The target is a polysaccharide pyruvyl transferase family protein from Eubacteriales, possibly just one domain of it.

Target sequence: MELTKQIGVLRNRKTLDGRKADRNKVNLEYWNFNENLGDLLAPVVTQWMLHRLGLDLSREAAKPCHLMTIGSVLGLGVFDAVIWGSGVNSFAHVGRVTTQKGYRKLDIRAVRGPITAQVLRENGYTCPQIYGDPAILLPLIYPGRRPEKKKKYVVIDHYMKRKTTGDDRLSIRTGDYRTFLDKILEAEVVYSSSLHGIILAESYGVPSVFLRQGMEEEMLKYYDWYFATGRYEVRSATSLAEAKETEPMKLPELEELREGLLQSFPYDLWIGQKAGRRKCE

Starting binder: DKKKAKKLFKKVLKDLAKAINAKGVEKLRKLVIKFLKSFIKYLKSLGGKTRAFVFETKGYLRWVENNPDYDKESLQIILNEVIVNVEFFLL

Here is the predicted structure of the unmutated complex.
Amino acid sequence: MELTKQIGVLRNRKTLDGRKADRNKVNLEYWNFNENLGDLLAPVVTQWMLHRLGLDLSREAAKPCHLMTIGSVLGLGVFDAVIWGSGVNSFAHVGRVTTQKGYRKLDIRAVRGPITAQVLRENGYTCPQIYGDPAILLPLIYPGRRPEKKKKYVVIDHYMKRKTTGDDRLSIRTGDYRTFLDKILEAEVVYSSSLHGIILAESYGVPSVFLRQGMEEEMLKYYDWYFATGRYEVRSATSLAEAKETEPMKLPELEELREGLLQSFPYDLWIGQKAGRRKCE
Amino acid sequence: DKKKAKKLFKKVLKDLAKAINAKGVEKLRKLVIKFLKSFIKYLKSLGGKTRAFVFETKGYLRWVENNPDYDKESLQIILNEVIVNVEFFLL
Repeated sequence: MELTKQIGVLRNRKTLDGRKADRNKVNLEYWNFNENLGDLLAPVVTQWMLHRLGLDLSREAAKPCHLMTIGSVLGLGVFDAVIWGSGVNSFAHVGRVTTQKGYRKLDIRAVRGPITAQVLRENGYTCPQIYGDPAILLPLIYPGRRPEKKKKYVVIDHYMKRKTTGDDRLSIRTGDYRTFLDKILEAEVVYSSSLHGIILAESYGVPSVFLRQGMEEEMLKYYDWYFATGRYEVRSATSLAEAKETEPMKLPELEELREGLLQSFPYDLWIGQKAGRRKCE
Repeated sequence: DKKKAKKLFKKVLKDLAKAINAKGVEKLRKLVIKFLKSFIKYLKSLGGKTRAFVFETKGYLRWVENNPDYDKESLQIILNEVIVNVEFFLL
């Protein structure tokens, strides 16, 4: 057996976090090594999509596989995968995709944005023009409390920064998305270094300013998000003081992206290809 | 040189194991820095194919060095991000 074929078999036996993959199920792959709210929404959104048809993640699959939904995890892992909304994390991950194209098979149903799509197409993958981070579906899942605005702003730090406490801070290092979203909704504006802090605020109609925190290698994912929403003139700040003087980005129109995600969810992995019926002429 | 790269990768795995087992934030910080430096050296030994990994790993190193007040959780987050990259080279 060729080394490439033998490596391929081994690659698909493990999940991203090193567990044995279930050969009879869709294995949902997301960043679960630590609490990062955006990544922890992957099972929330995926299960919600499945429940709409009376399905769930535990059901035996018609097409067992690895599935990536939310997160900048597309270039991670070595397994073949179905992609619904994931994106590349950084310019370094462009190099990962280049290396992976020699062995990794991807079934791409949607990607976070057009920069991820371009990276994939340049490496020979078929990539549809269906964009959006699936976290934008959260308002359909949890509409949120509609509190009176209690705060002028909140600051969401990058998840690699030390967890800070303060009346003006909201930590992304949590799994409690309902409390997190309720806190966003209490604020007039969000200053966020976290990509999902930006996406969630804007998905709920709360203006945001991108607050850079010095990890320039990750800039790809932020532009991928803004470009997915047709916003090409990106404003950002490098300090809280500057952020308070920066006009928030125009809120995006998300209905087209949401519809694309809803229509592209890979239900066929569980129930097989939808049987088509030609209309009688 | 394949022999040099294999020796360097063995050092990467050793430094990683020490960082994973570190007790206390100050020791963890030192061992994370040591691990990141050894991984950069290994990556450089592989030539231009790994340029993107060198760039990313240098970014993590800069962030650790510029943030002396990182807590244990922040250092562990960085470690977990780079572990996924190390696993790519085990294949």

The site includes target loops bearing Trp31, Phe33, Tyr159, Met160, Arg162, Arg173 and Glu216 to Glu218, plus a helix carrying Arg96. The 91-residue minibinder meets it with helices 3 and 4 and their connecting loop. All structures and binding changes here are computed, and none is confirmed by measurement.

## Variant 1: positions 60 and 85

Checked in silico, p.Tyr60Arg/p.Asn85Asp looks like a binder upgrade. On helix 3, Tyr60 has no steady partner, whereas arginine forms a salt bridge with target Glu218. On helix 4, Asp85 turns a hydrogen bond with target Arg96 into a salt bridge. Either charge pair could explain the gain, and both substitutions are kept.

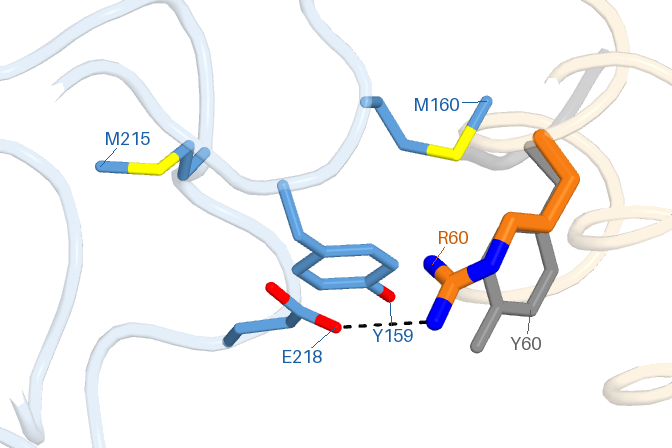
Close-up of p.Tyr60Arg with target Tyr159, Met160, Met215 and Glu218, showing the old side chain in gray, the new in orange and target residues in blue. Each close-up shows one of several predicted models, with close polar atoms joined by dashes; the description keeps to bonds found in a majority of the models.

## Variant 2: positions 59 and 63

The interaction between the target and the p.Gly59Asn/p.Trp63Lys variant is predicted to suffer. Asn59 hydrogen-bonds to target Glu217, which glycine only grazes, and Lys63 pairs with target Glu218. But the tryptophan's packing against target His158 and Met160 goes, the binder shifts, and its Arg60 leaves Glu218 to sit near the like-charged target Arg96. The new polar contacts apparently cannot cover these losses.

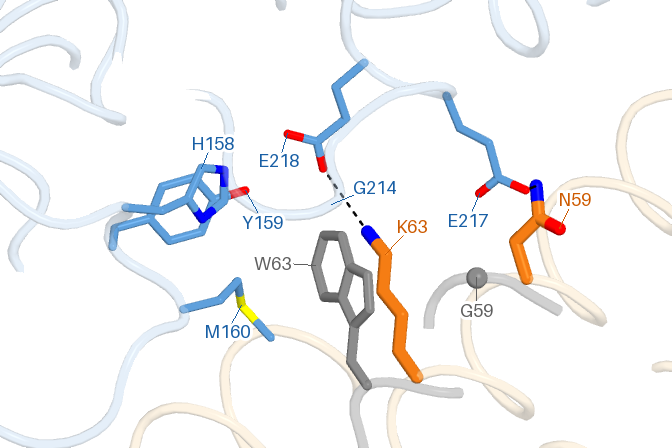
Close-up of p.Gly59Asn/p.Trp63Lys with target His158, Met160, Glu217 and Glu218.

## Variant 3: position 70

If p.Tyr70Phe is introduced, binding is expected to weaken. This loop residue lies against target Met160 with or without its hydroxyl, so its own contacts do not explain the drop. Elsewhere, binder Arg60 loses its salt bridge, which may contribute.

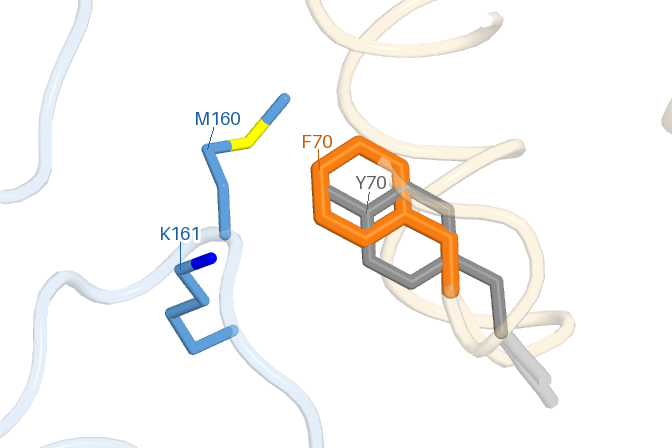
Close-up of p.Tyr70Phe with target Met160 and Lys161.

## Variant 4: positions 63 and 88

In silico, p.Trp63Tyr/p.Phe88Met comes out as a downgrade. Tyr63 keeps target Met160 and reaches Met215 and the Gln213 backbone, but gives up His158. Phe88 rests on target Arg96, Thr99 and Gln100, while methionine retains only Arg96. The binder also moves, and either loss of aromatic surface could be responsible.

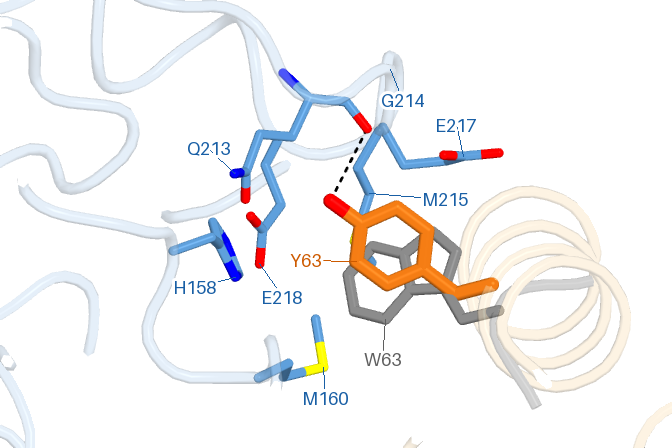
Close-up of p.Trp63Tyr with target His158, Met160, Gln213 and Met215.

## Variant 5: positions 62 and 77

The target's modelled interaction with the p.Arg62Ser/p.Ile77Asn variant suffers. Serine abandons the salt bridge from Arg62 to target Glu217. Ile77 nestles against target Asn34, Tyr159 and Met160; asparagine stays there and hydrogen-bonds to Trp31 and Asn34, but binder Glu81 loses its hold on Tyr159. Burying an amide means stripping away its water, which may add to the cost of the lost charge pair.

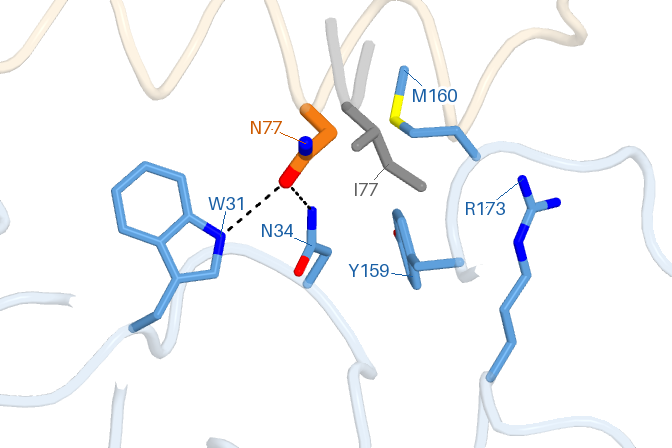
Close-up of p.Ile77Asn with target Trp31, Asn34, Tyr159 and Met160.

## Variant 6: position 74

With p.Ser74Asp in the binder, binding is predicted to improve. Near the start of helix 4, serine hydrogen-bonds to target Arg173, while aspartate forms salt bridges with both Arg162 and Arg173. A carboxylate is a natural fit between these positive charges. Binder Tyr70 also gains a hydrogen bond to the target's Met160 backbone, although Arg60 loses its salt bridge and Arg62 moves from target Glu217 to Glu216. Asp74 joins the best design so far.

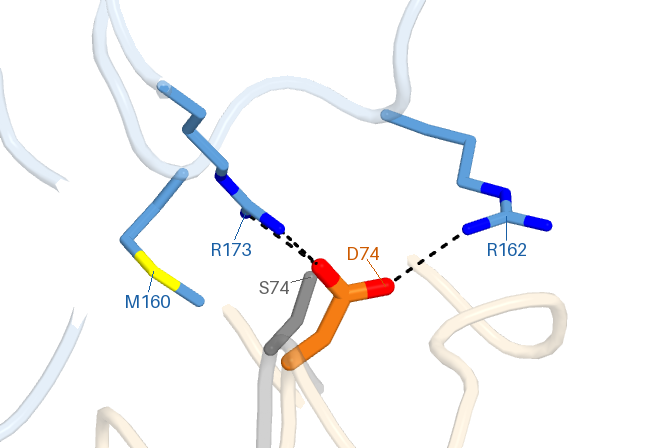
Close-up of p.Ser74Asp with target Met160, Arg162 and Arg173.

## Variant 7: position 62

Checked computationally, p.Arg62Trp looks like a severe downgrade. Tryptophan trades the salt bridge with target Glu216 for packing against Met215. The binder shifts, and neighboring Trp63 loses target Met215 and Glu217. Like the earlier serine, this suggests that a positive charge belongs opposite the acidic loop.

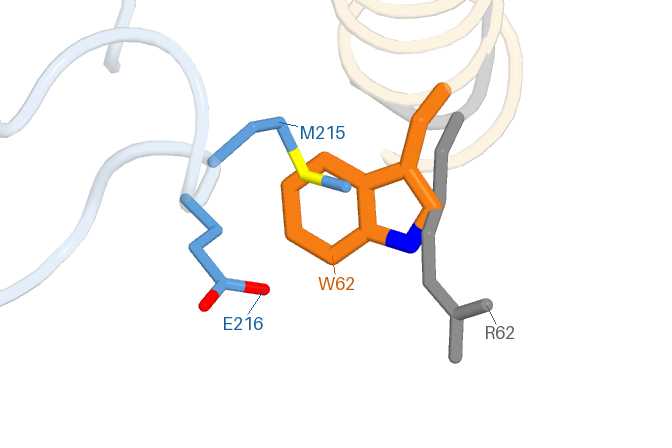
Close-up of p.Arg62Trp with target Met215 and Glu216.

## Variant 8: position 73

The interaction between the target and the p.Glu73Tyr variant is predicted to be essentially unaffected. Glu73 only brushes target Arg173 at this stage; tyrosine lies against it and hydrogen-bonds to the target's Glu35 backbone. The added contacts bring no clear benefit, so glutamate stays.

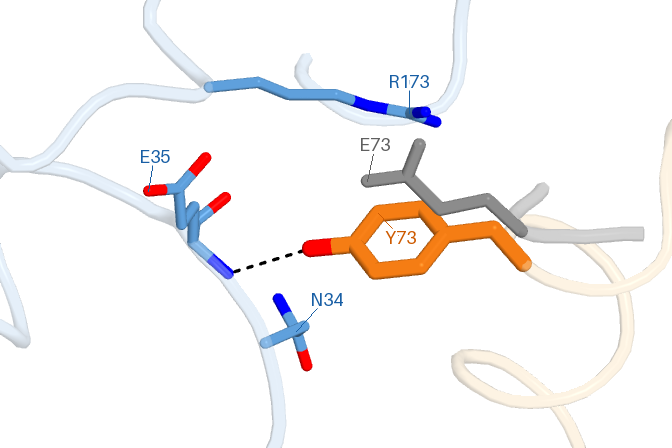
Close-up of p.Glu73Tyr with target Asn34, Glu35 and Arg173.

## Variant 9: positions 73 and 81

If p.Glu73Leu/p.Glu81Asp is introduced, predicted binding weakens. Leucine, like the glutamate before it, hardly meets target Arg173. Midway along helix 4, Glu81 packs against target Trp31 and Tyr159 and hydrogen-bonds to the latter, whereas aspartate, one methylene shorter, merely skims Trp31. Lost reach is the likelier cause, though it is not tested alone.

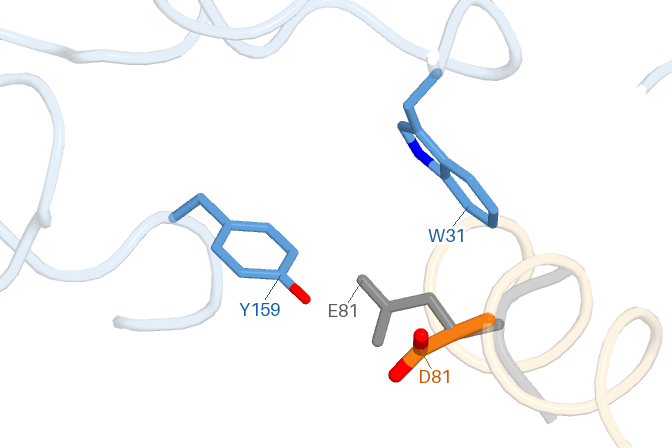
Close-up of p.Glu81Asp with target Trp31 and Tyr159.

## Variant 10: positions 26 and 53

In silico, p.Glu26Lys/p.Phe53Asp looks like an upgrade. Position 26, on helix 2, makes no lasting target contact with either residue. On helix 3, Asp53 exchanges phenylalanine's packing against target Ala92 for a salt bridge with Arg96, already paired with binder Asp85. That is the more direct explanation, but an effect of Lys26 cannot be excluded. Both are carried forward.

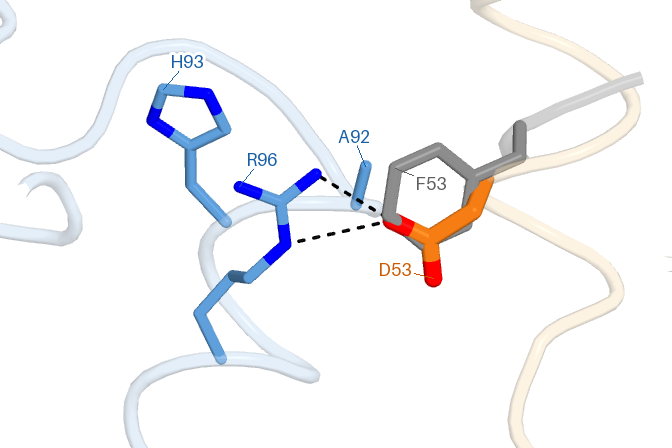
Close-up of p.Phe53Asp with target Ala92, His93 and Arg96.

## Variant 11: positions 85 and 88

The interaction between the target and the p.Asp85Leu/p.Phe88Trp variant suffers in the model. Leu85 still touches target Arg96 but cannot pair with its charge. Trp88 keeps the phenylalanine's contacts with target Arg96 and Thr99 and adds Gln100. The larger ring seems not to repay the missing salt bridge, and may carry a cost of its own.

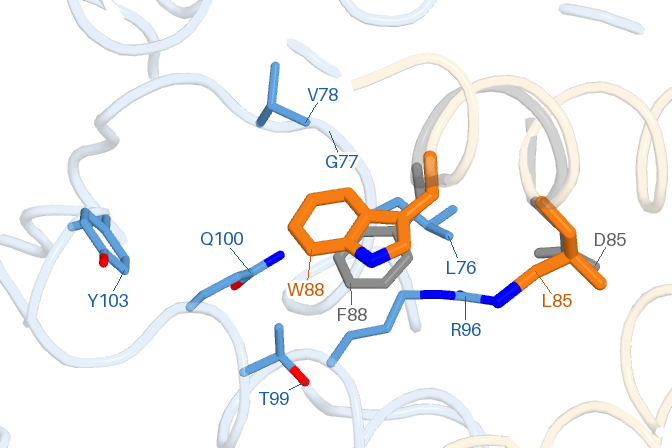
Close-up of p.Asp85Leu/p.Phe88Trp with target Arg96, Thr99 and Gln100.

## Variant 12: position 81

Introducing p.Glu81Tyr is expected to weaken binding sharply. The ring packs against target Trp31 and Met160, but the glutamate's packing and hydrogen bond with Tyr159 disappear. Both the shorter aspartate and the bulkier tyrosine lose that partner, suggesting that glutamate has the length and polarity this spot needs.

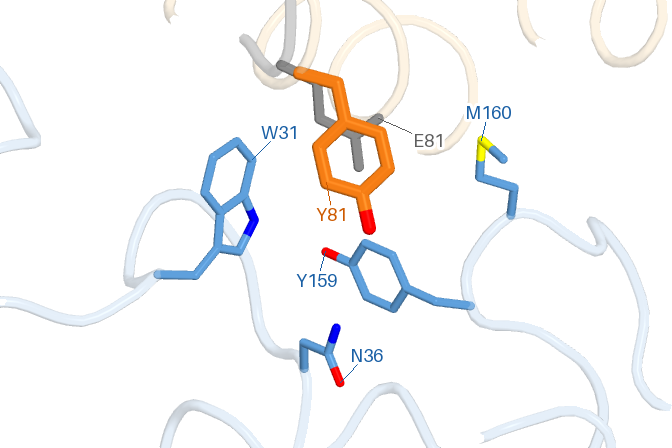
Close-up of p.Glu81Tyr with target Trp31, Tyr159 and Met160.

## Variant 13: positions 63 and 77

Checked in silico, p.Trp63Val/p.Ile77Phe looks like a major downgrade. Trp63 spans target His158, Met160 and Met215, while valine scarcely reaches Met160, and binder Arg62 loses its salt bridge too. Phe77 keeps the isoleucine's partners, target Asn34, Tyr159 and Met160. Losing the indole is the more visible damage, though a poor fit at 77 could contribute.

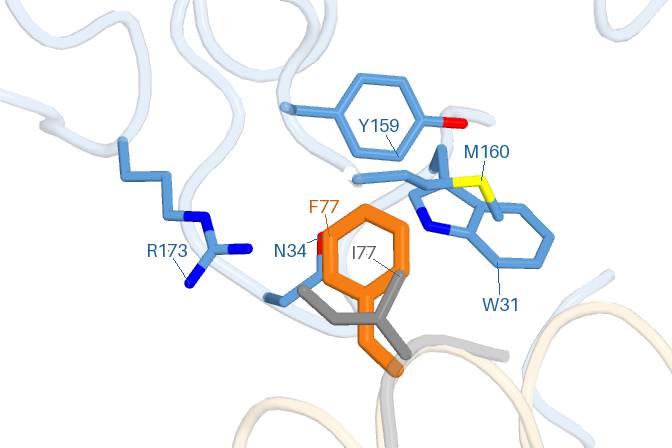
Close-up of p.Ile77Phe with target Trp31, Asn34, Tyr159 and Met160.

## Variant 14: positions 84 and 91

The target's interaction with the p.Val84Phe/p.Leu91Asn variant is computed to suffer. Val84 sits against target Trp31, Phe33 and Leu76; phenylalanine keeps the aromatic partners but swaps Leu76 for Leu16. At the binder's C terminus, Leu91 lies on target Ile7, Val78 and Tyr103, and polar asparagine lets go of this hydrophobic patch. Either change could hurt.

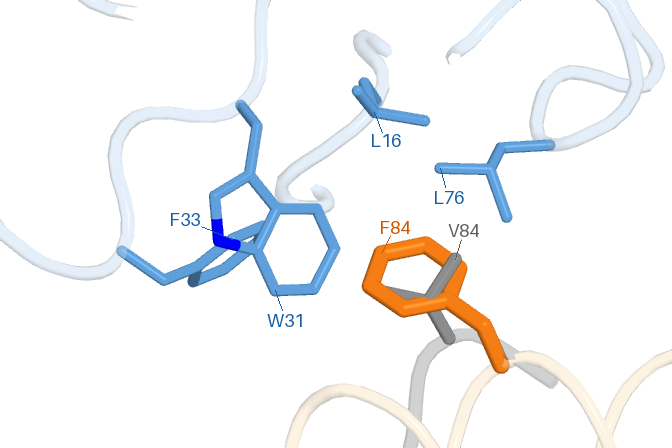
Close-up of p.Val84Phe with target Leu16, Trp31, Phe33 and Leu76.

## Variant 15: position 84

If p.Val84Tyr is introduced, binding is predicted to weaken. Tyrosine keeps target Trp31 and Phe33, reaches Val9 and Leu16, and hydrogen-bonds to the Leu16 backbone. Yet, as with phenylalanine, target Leu76 is lost and binder Asn80 slips off target Phe33. Compact valine probably lets the helix seat better, despite touching less.

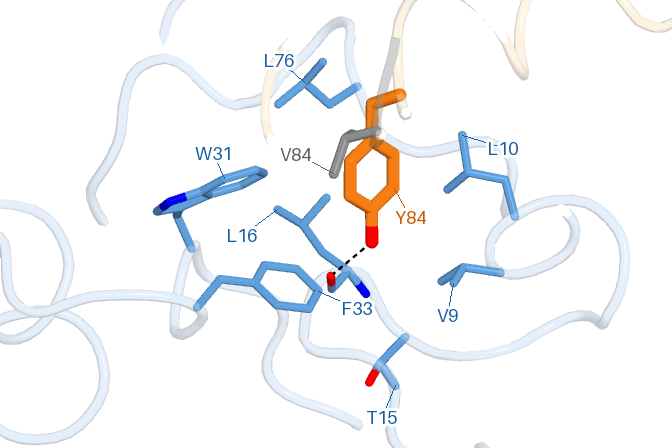
Close-up of p.Val84Tyr with target Val9, Leu16, Trp31, Phe33 and Leu76.

## Variant 16: positions 70 and 77

In silico, p.Tyr70Ala/p.Ile77Val comes out as a large downgrade. Alanine gives up the tyrosine's packing against target Met160 and Arg162 and its hydrogen bond to the Met160 backbone. Val77 retains the isoleucine's partners with a smaller side chain, while binder Arg62 loses its salt bridge and Trp63 loses target His158. Thinner packing around Met160 is a plausible cause, to which both substitutions may contribute.

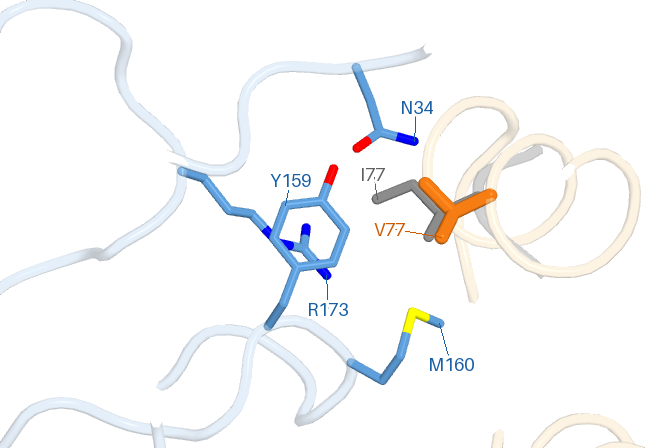
Close-up of p.Ile77Val with target Asn34, Tyr159, Met160 and Arg173.

## The final design

The best design overall is variant 10, carrying p.Glu26Lys/p.Phe53Asp/p.Tyr60Arg/p.Ser74Asp/p.Asn85Asp. It is predicted to bind far better than the starting design, with a confidently modelled interface.

Final binder: DKKKAKKLFKKVLKDLAKAINAKGVKKLRKLVIKFLKSFIKYLKSLGGKTRADVFETKGRLRWVENNPDYDKEDLQIILNEVIVDVEFFLL

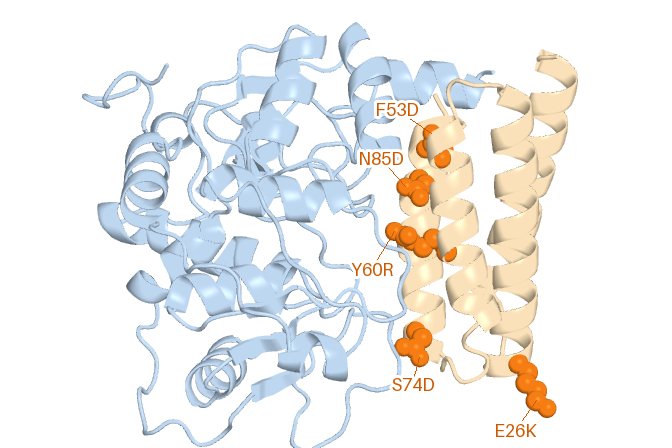
The final complex, with the target in pale blue, the binder in pale orange and side chains that differ from the start as orange spheres.

## What this target wants

The predictions favor carboxylates facing the target's arginines: binder Asp74 between Arg162 and Arg173, and Asp53 and Asp85 at Arg96. Only Asp74 is shown to help on its own. Opposite target Glu216, they favor the positive charge of Arg62. The case for Arg60 is less clear, since its salt bridge does not survive, and position 73 tolerates either glutamate or tyrosine.

Around target Met160, the predictions favor the binder's aromatic Trp63 and Tyr70 and aliphatic Ile77, with Glu81 reaching target Tyr159. Further along, they favor a small hydrophobe at 84 against target Trp31, Phe33 and Leu76, phenylalanine at 88 against Arg96 and Thr99, and leucine at 91 on the Ile7 patch, although the evidence for 63, 77, 88 and 91 comes from paired substitutions.

The changes they argue against are shrinking the aromatics beside Met160, removing the charge at 62 or 85, shortening or enlarging Glu81, and putting a ring at 84. Extra hydrogen bonds or packing do not generally improve predicted binding here when they displace an existing fit.